# Designing a nanobody against dynein light chain from Hexamitinae

Target sequence: MLKDMMTITQSDFPDDSKKIIQQIVAQAIFKNNTEKEISYSIKKQMDQQFQDHFNVVVGRHFGANLTATVERFVFAQVGTLQVLIFKSQC

Starting nanobody, numbered sequentially along the chain: EVQLVESGGGLVQPGGSLRLSCAASGRTLINYIVGWFRQAPGQEREFVALILWRSGSTDYSDSAKGRFTISRDNAKNTVYLQMNSLKPEDTGVYFCAAKDLRNVLKGYWGQGTQVTVSS

Predicted complex (target, then binder):
């Protein structure tokens, strides 16, 4: 039985930020037709929303290992698409 | 394989209201994100509102918040845009769009319905 179309599978963002991130991701997916365009749209909106600089990976099947700044990591699944958003440490 | 047909556009005075409809055929929309874009002449297409069909979760552009409401009728396979407090800057062609969340690289568009807000 399928639940919501978008699930945050792992994140250290505060809970009140997660709804905003879900809306950013949904808008990006709705507005764009390629994984590259989706990632760019997410990055642009995340940078603006949080006054910060994020990296974004969008794809159907990938592994990732990374070190992120505290409260600046989210991994989400939207249908068959995986979305990784994070700020590198430095 | 999803066809979208918009209706409900027209000429309205500032401060007025319109309700747009978008009837979908070919497939049920349970796994779709559905919504509206608009385009004024000489301008880029602009996001207005979306709904995630399964959950009913909605989101709006800044210009639409507080004035527009997106909703769906699952039995009729139809999405609606209730537009209140219309302004001349809302003038444009309104497009219904749907995106299959199981294949997010494939989207469907209606042909558009004209909304004109003018005295």
């Amino acid at each position: 039985m399928l639940k919501d179309m978008m699930t945050i599978t792992q994140s250290d963002f505060p809970d009140d930020s997660k709804k905003i991130i879900q809306q950013i991701v949904a808008q990006a997916i709705f507005k764009n037709n390629t994984e590259k365009e989706i990632s760019y749209s997410i990055k642009k909106q995340m940078d603006q929303q949080f006054q910060d600089h994020f990296n974004v990976v969008v794809g159907r099947h990938f592994g990732a290992n990374l070190t992120a700044t505290v409260e600046r990591f989210v991994f989400a699944q939207v249908g068959t698409l995986q979305v990784l958003i994070f700020k590198s440490q430095c | 394989e999803v066809q979208l047909v918009e209706s409900g556009g027209g000429l309205v005075q500032p401060g007025g209201s319109l309700r747009l409809s978008c009837a979908a055929s070919g497939r049920t929309l349970i796994n779709y994100i559905v919504g509206w874009f608009r385009q004024a002449p000489g301008q880029e297409r602009e996001f207005v509102a979306l709904i995630l069909w399964r959950s009913g979760s909605t989101d709006y552009s800044d210009s639409a918040k507080g004035r527009f409401t997106i909703s769906r009728d699952n039995a009729k396979n139809t999405v609606y845009l209730q537009m209140n407090s219309l302004k001349p800057e809302d003038t444009g062609v309104y497009f219904c769009a749907a995106k299959d969340l199981r294949n997010v690289l494939k989207g469907y568009w209606g042909q558009g319905t004209q909304v004109t807000v003018s005295s």

All structures here are models, and their effects on binding are estimates that no experiment has tested.

## Trial 1: serine 55 to histidine, lysine 99 to phenylalanine, arginine 102 to threonine

Problem: The binder's Ser55 (CDR2) grazes target Asp4. In CDR3, Lys99 hydrogen-bonds to target Asn33 and the backbones of Ile29 and Asn32, while the Arg102 backbone bonds to target Thr80. What do these substitutions do?

Solution: They are predicted to be severely damaging, so the starting design remains the current lead. No reliable binding arrangement emerges. Phenylalanine cannot supply lysine's side-chain hydrogen bonds, a plausible but unisolated cause.

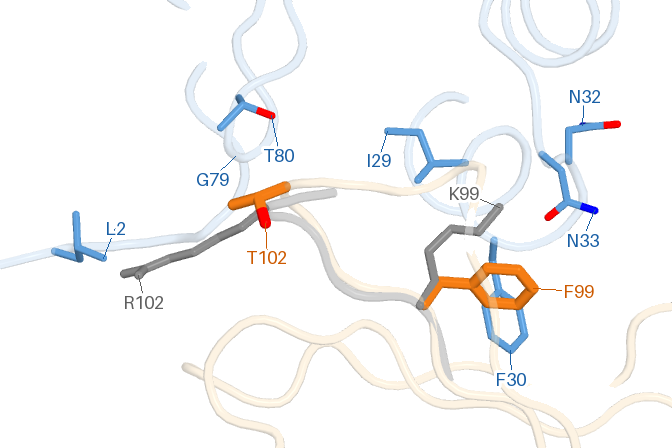
Lysine 99 to phenylalanine and arginine 102 to threonine, overlaid on the earlier pose near target Ile29, Asn33 and Thr80, with old side chains gray, new ones orange and target residues blue. These views use one predicted model apiece and draw its polar contacts as dashes; only those that persist from model to model count as bonds in the text.

## Trial 2: isoleucine 33 to leucine, serine 55 to asparagine

Problem: The binder's Ile33 (CDR1) rests against target Phe30, and Ser55 skims target Asp4. How does this pair fare?

Solution: It is predicted to be tolerated, with no clear gain, and is not kept. Leu33 touches target Met5 and Phe30, and Asn55 hydrogen-bonds to target Asp4 and the Met1 backbone. Binder Arg54 loses Met5, perhaps offsetting these additions.

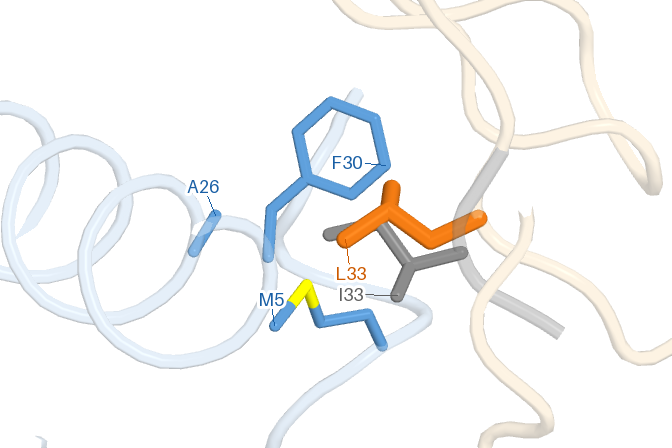
Isoleucine 33 to leucine, with target Met5, Ala26 and Phe30.

## Trial 3: valine 34 to threonine, leucine 52 to tyrosine

Problem: The binder's Val34 (CDR1) brushes target Phe30, and Leu52 (CDR2) lightly touches target Asp4, Met5 and Ala26. Does predicted binding change?

Solution: Predicted binding is weaker, and both substitutions are dropped. Thr34 stays marginal, while Tyr52 presses against target Met5 and Ala26. The ring may displace other contacts, since binder Phe47 loses target Lys31 and binder Arg54 loses Met5.

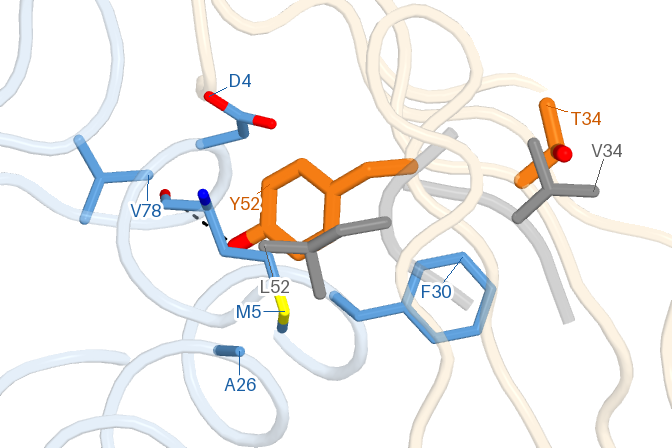
Leucine 52 to tyrosine and valine 34 to threonine, with target Met5, Ala26 and Phe30.

## Trial 4: arginine 102 to serine, asparagine 103 to aspartate, glycine 107 to lysine

Problem: In the binder's CDR3, the Arg102 backbone hydrogen-bonds to target Thr80, Asn103 bonds to target Arg60, and Gly107 has no lasting contact. What follows from rearranging the charges?

Solution: The variant comes out level in the prediction and is set aside. Ser102 keeps the backbone bond, and Asp103 forms a salt bridge with Arg60. Lys107 bonds to target Asn33 and the Phe30 and Lys31 backbones, but binder Lys99 loses Asn33, suggesting that the lysines compete.

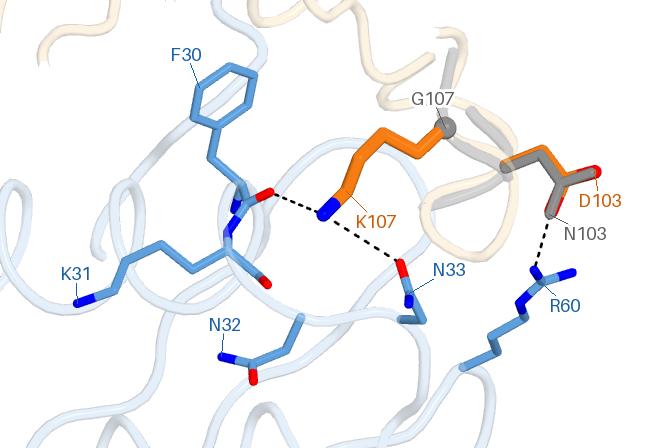
Glycine 107 to lysine and asparagine 103 to aspartate, with target Lys31, Asn33 and Arg60.

## Trial 5: leucine 52 to aspartate, asparagine 103 to aspartate

Problem: The binder's Leu52 grazes target Asp4, Met5 and Ala26, and Asn103 hydrogen-bonds to target Arg60. What happens when both become acidic?

Solution: The pair is predicted to be advantageous, and this design becomes the current lead. Asp103 bridges to Arg60, while Asp52 has no stable partner. The binder repositions: framework Glu44 forms a salt bridge with target Lys44, its Arg45 backbone bonds to target Lys31, and its Asp59 meets target Met1. Binder Phe47 releases target Phe30 and Lys31. The new arrangement may explain the gain, since the Arg60 bridge brought no net benefit in trial 4.

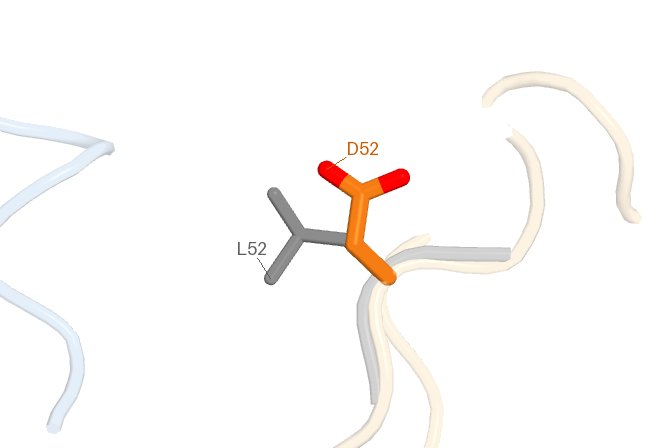
Leucine 52 to aspartate, with the old binder overlaid on the new pose and no target residue near enough to draw.

## Trial 6: aspartate 59 to glycine, arginine 102 to tyrosine

Problem: The binder's Asp59 (CDR2) now lies against target Met1, and Arg102 has no consistent partner. How do glycine and tyrosine compare?

Solution: The variant comes out far behind in the prediction and is discarded. Gly59 loses the contact, Tyr102 only brushes target Thr80, and the binder moves. Removing the Asp59 side chain may loosen CDR2's hold.

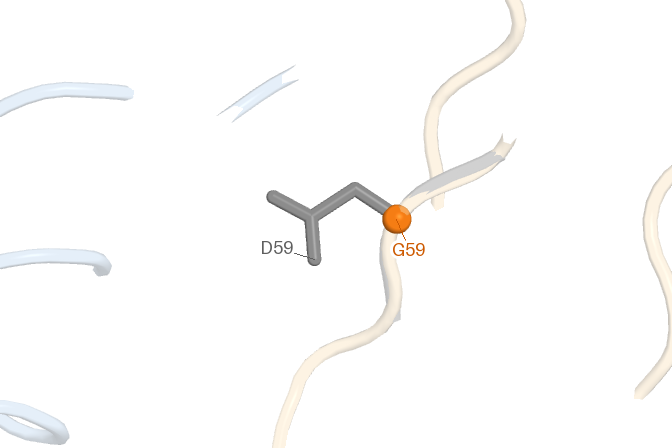
Aspartate 59 to glycine, with the old binder overlaid on the new pose and no target residue within drawing range.

## Trial 7: aspartate 59 to threonine, lysine 99 to proline, arginine 102 to proline

Problem: The binder's Asp59 touches target Met1, Arg102 lacks a partner, and Lys99 lies on target Phe30 while bonding to Ile29, Asn32 and Asn33. What is the effect?

Solution: Predicted binding is much weaker, so the current lead stands. The model finds no dependable placement. The prolines remove lysine's hydrogen bonds and constrain the backbone, possibly distorting CDR3.

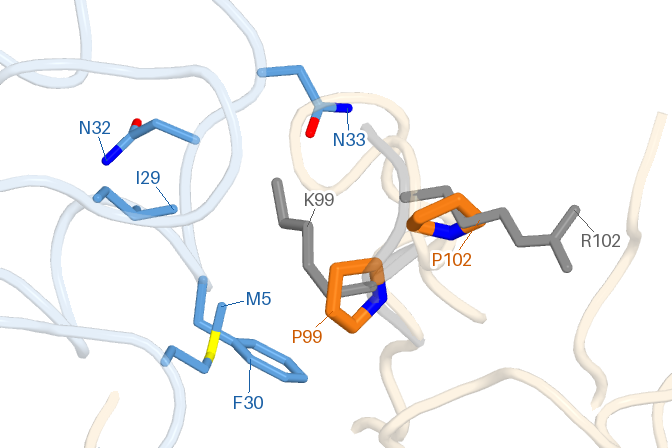
Lysine 99 and arginine 102 to proline, overlaid on the earlier pose near target Ile29, Phe30 and Asn33.

## Trial 8: alanine 97 to valine, leucine 105 to threonine

Problem: In the binder's CDR3, Ala97 sits against target Phe30, and Leu105 spans target Asn33, Thr34, Glu35 and Leu81. How do branched alternatives fare?

Solution: They are predicted to be strongly damaging and are not retained. Val97 keeps Phe30, but Thr105 only grazes Asn33. The binder shifts, regaining its Phe47 contacts but losing those made by its Glu44, Arg45 and Asp59. Threonine is probably too short to replace leucine.

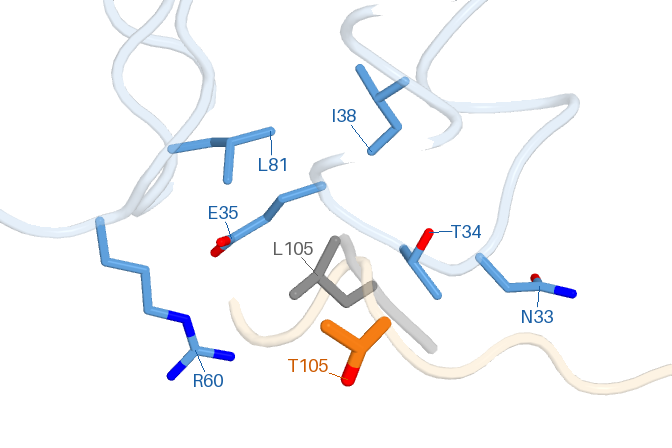
Leucine 105 to threonine, with target Asn33, Thr34, Glu35 and Leu81.

## Trial 9: aspartate 59 to glutamate, alanine 98 to isoleucine, aspartate 103 to serine

Problem: The binder's Asp59 contacts target Met1, Ala98 (CDR3) skims target Phe30, and Asp103 pairs with target Arg60. Where does this variant land?

Solution: It falls far behind in the prediction and is dropped. Glu59 only brushes target Met1 and Lys3, Ile98 remains peripheral, and Ser103 has no partner. Losing the salt bridge likely contributes.

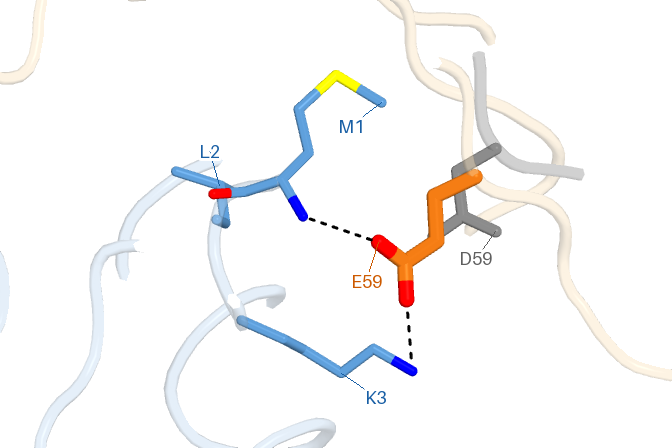
Aspartate 59 to glutamate, with target Met1, Leu2 and Lys3.

## Trial 10: aspartate 103 to glutamine, leucine 105 to valine

Problem: The binder's Asp103 bridges to target Arg60, and Leu105 covers target Asn33 to Glu35 and Leu81. What do these substitutions bring?

Solution: Predicted binding is far weaker, leaving the current lead in place. Gln103 makes no lasting contact, and Val105 merely grazes Asn33 and Arg60. Binder Ala97 loses target Phe30, and the binder's Gly107 backbone loses Asn33. Lost charge and reach together may unseat CDR3.

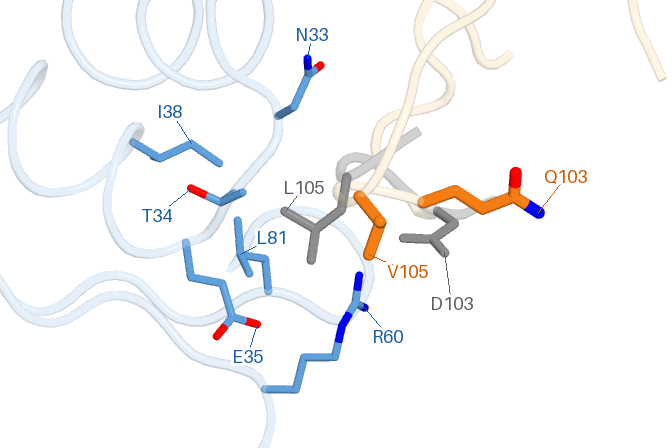
Leucine 105 to valine and aspartate 103 to glutamine, with target Asn33, Arg60 and Leu81.

## Trial 11: leucine 50 to phenylalanine, aspartate 59 to arginine, arginine 102 to tyrosine

Problem: The binder's Leu50 (CDR2) touches target Phe30, Asp59 touches target Met1, and Arg102 is unengaged. How does the prediction respond?

Solution: The combination is predicted to be damaging and is not adopted. Phe50 reaches both Met1 and Phe30, while Tyr102 stays unengaged. Arg59 sits near the target's positive Lys3, and repulsion may outweigh the added packing.

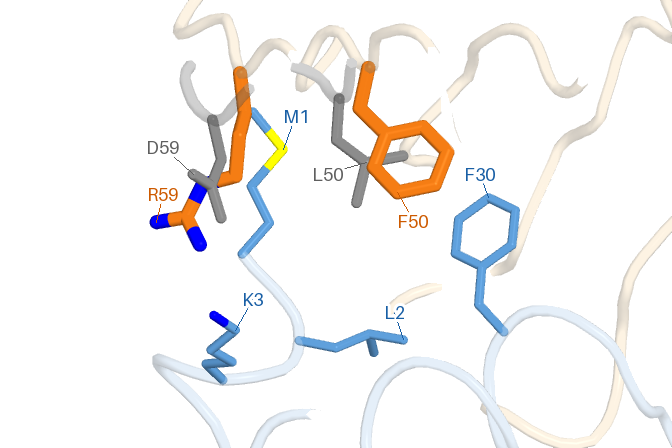
Aspartate 59 to arginine and leucine 50 to phenylalanine, with target Met1, Lys3 and Phe30.

## Trial 12: isoleucine 33 to aspartate, serine 55 to aspartate, serine 57 to lysine

Problem: The binder's Ile33 rests on target Phe30, while Ser55 and Ser57 in CDR2 have no regular contacts. What do charged side chains do here?

Solution: Predicted binding is stronger, and all three substitutions enter the current lead. Asp33 touches target Met1 and hydrogen-bonds to the Leu2 backbone. Lys57 lies against Met1 and forms a salt bridge with target Asp4, while Asp55 stays free. Binder Asp52 now bonds to the Met1 backbone, and binder Leu101 and Val104 gain Leu2. Together, the changes appear to secure the target's N-terminus, where exposed backbone amides suit carboxylates.

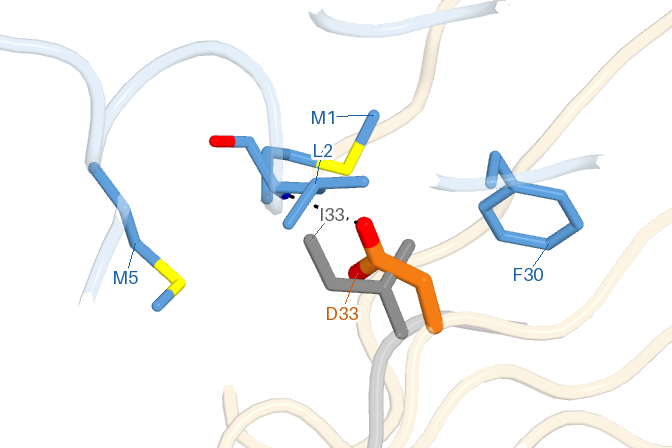
Isoleucine 33 to aspartate, with target Met1, Leu2, Met5 and Phe30.

## Trial 13: lysine 99 to leucine, leucine 105 to tyrosine

Problem: The binder's Lys99 bonds to target Ile29, Asn32 and Asn33, and Leu105 nestles among target Asn33 to Glu35, Arg60 and Leu81. How does this pair compare?

Solution: It comes out far behind in the prediction and is discarded. Leu99 touches target Leu2 and Phe30 but cannot replace lysine's hydrogen bonds. Tyr105 bonds to Glu35 yet gives up Asn33 and Thr34, and binder Gly107 also loses Asn33. Releasing this target loop is the likely cost.

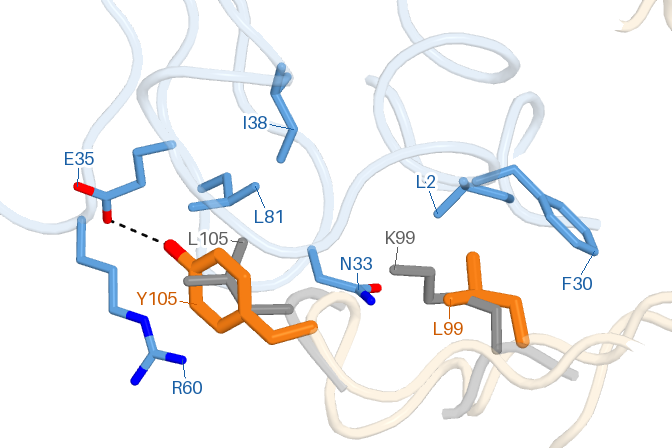
Leucine 105 to tyrosine and lysine 99 to leucine, with target Phe30, Asn33 and Glu35.

## Trial 14: leucine 101 to isoleucine, valine 104 to isoleucine

Problem: In the binder's CDR3, Leu101 contacts target Leu2 and Met5, and Val104 contacts target Leu2, Ile29 and Leu81. Does hydrophobic shape matter?

Solution: Predicted binding is weaker, so neither substitution is kept. Ile104 adds target Val78, but Ile101 loses Leu2 and only skims Met5. Branching nearer the backbone may fit position 101 poorly.

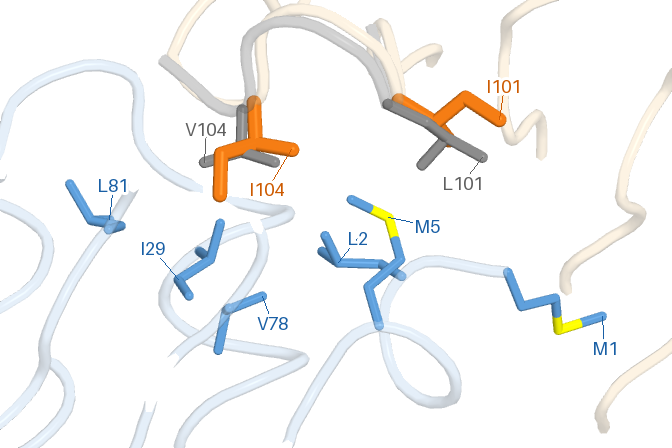
Valine 104 and leucine 101 to isoleucine, with target Leu2, Met5, Val78 and Leu81.

## Trial 15: aspartate 52 to leucine, alanine 97 to methionine

Problem: The binder's Asp52 touches target Met1 and hydrogen-bonds to its backbone, and Ala97 meets target Phe30. What is the effect of larger, nonpolar residues?

Solution: They are predicted to be heavily damaging, and the current lead holds. Leu52 keeps touching Met1 without the hydrogen bond, and Met97 reaches target Phe30 and Lys31. The missing bond may be responsible, though crowding at 97 is also possible.

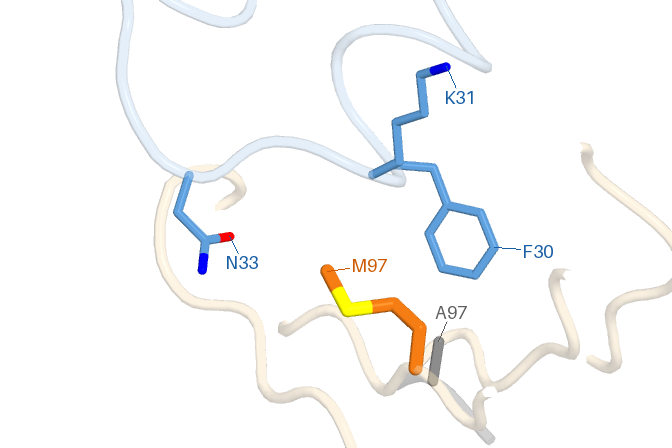
Alanine 97 to methionine, with target Phe30, Lys31 and Asn33.

## Trial 16: aspartate 33 to tryptophan, aspartate 52 to methionine, valine 104 to alanine

Problem: The binder's Asp33 and Asp52 bond to the target's Leu2 and Met1 backbones, respectively, and Val104 touches target Leu2, Ile29 and Leu81. What results?

Solution: Predicted binding is much weaker, and the variant is dropped. Trp33 contacts target Leu2, Met5 and Phe30, Met52 contacts Met5, and Ala104 retains only Leu81. Both backbone bonds disappear, as does binder Asp59's salt bridge with target Lys3. The new packing apparently cannot compensate.

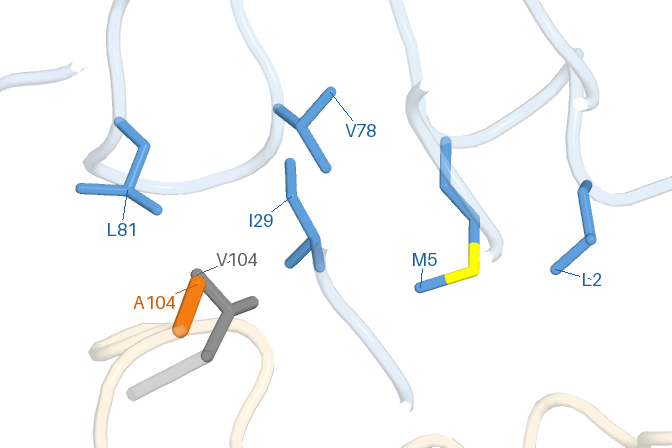
Valine 104 to alanine, with target Leu2, Ile29 and Leu81.

## Trial 17: aspartate 33 to proline, leucine 101 to valine

Problem: The binder's Asp33 holds target Met1 and the Leu2 backbone, while Leu101 lies against target Leu2 and Met5. How do these substitutions fare?

Solution: The pair ends far behind in the prediction and is not kept. Pro33 touches only target Phe30, and Val101 only Met5. Binder Val104 loses Leu2, and binder Asp52 ends up near the like-charged target Asp4. The hold on the N-terminus seems to unravel.

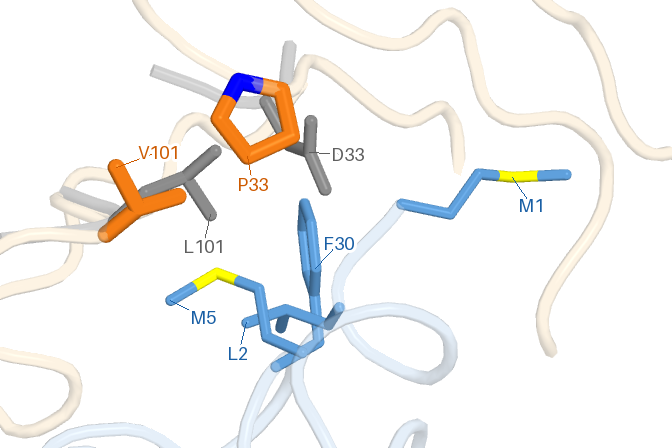
Aspartate 33 to proline and leucine 101 to valine, with target Met1, Leu2, Met5 and Phe30.

## What this target wants from a binder

The best design overall comes from trial 12 and includes the substitutions from trial 5. Its modeled interface is confident, and its predicted binding is much stronger than the starting design's.

Final sequence: EVQLVESGGGLVQPGGSLRLSCAASGRTLINYDVGWFRQAPGQEREFVALIDWRDGKTDYSDSAKGRFTISRDNAKNTVYLQMNSLKPEDTGVYFCAAKDLRDVLKGYWGQGTQVTVSS

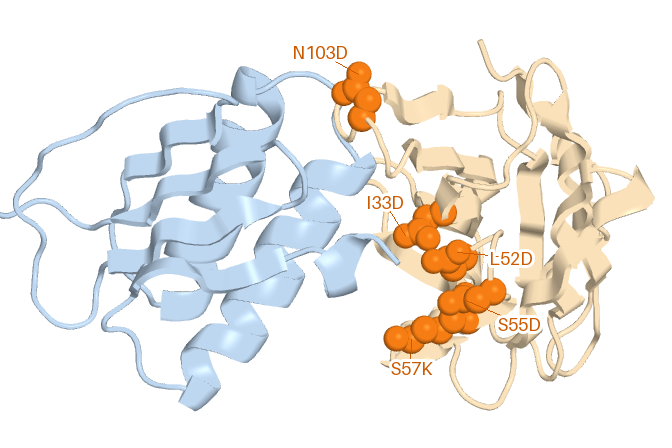
The final complex, with the target pale blue, the binder pale orange and side chains that differ from the start as orange spheres.

Every trial combined substitutions, so individual preferences are inferences. At the target's N-terminus, the predictions favor binder aspartates at 33 and 52 to accept backbone hydrogen bonds, with Lys57 opposite target Asp4 and Asp59 opposite target Lys3.

In CDR3, they favor Lys99 to bond with target Ile29, Asn32 and Asn33, and Asp103 to pair with target Arg60. Hydrophobic Leu101, Val104 and Leu105 cover target Leu2, Met5, Ile29 and Leu81. The binder's small Ala97 joins its Phe37 and Leu50 around target Phe30, while its Glu44 and Arg45 engage target Lys44 and Lys31.

The predictions argue against nonpolar replacements for the binder's Lys99 or its anchoring aspartates, positive charge at 59, neutralizing Asp103, enlarging Ala97, and exchanging Leu101 or Leu105 for side chains that branch nearer the backbone.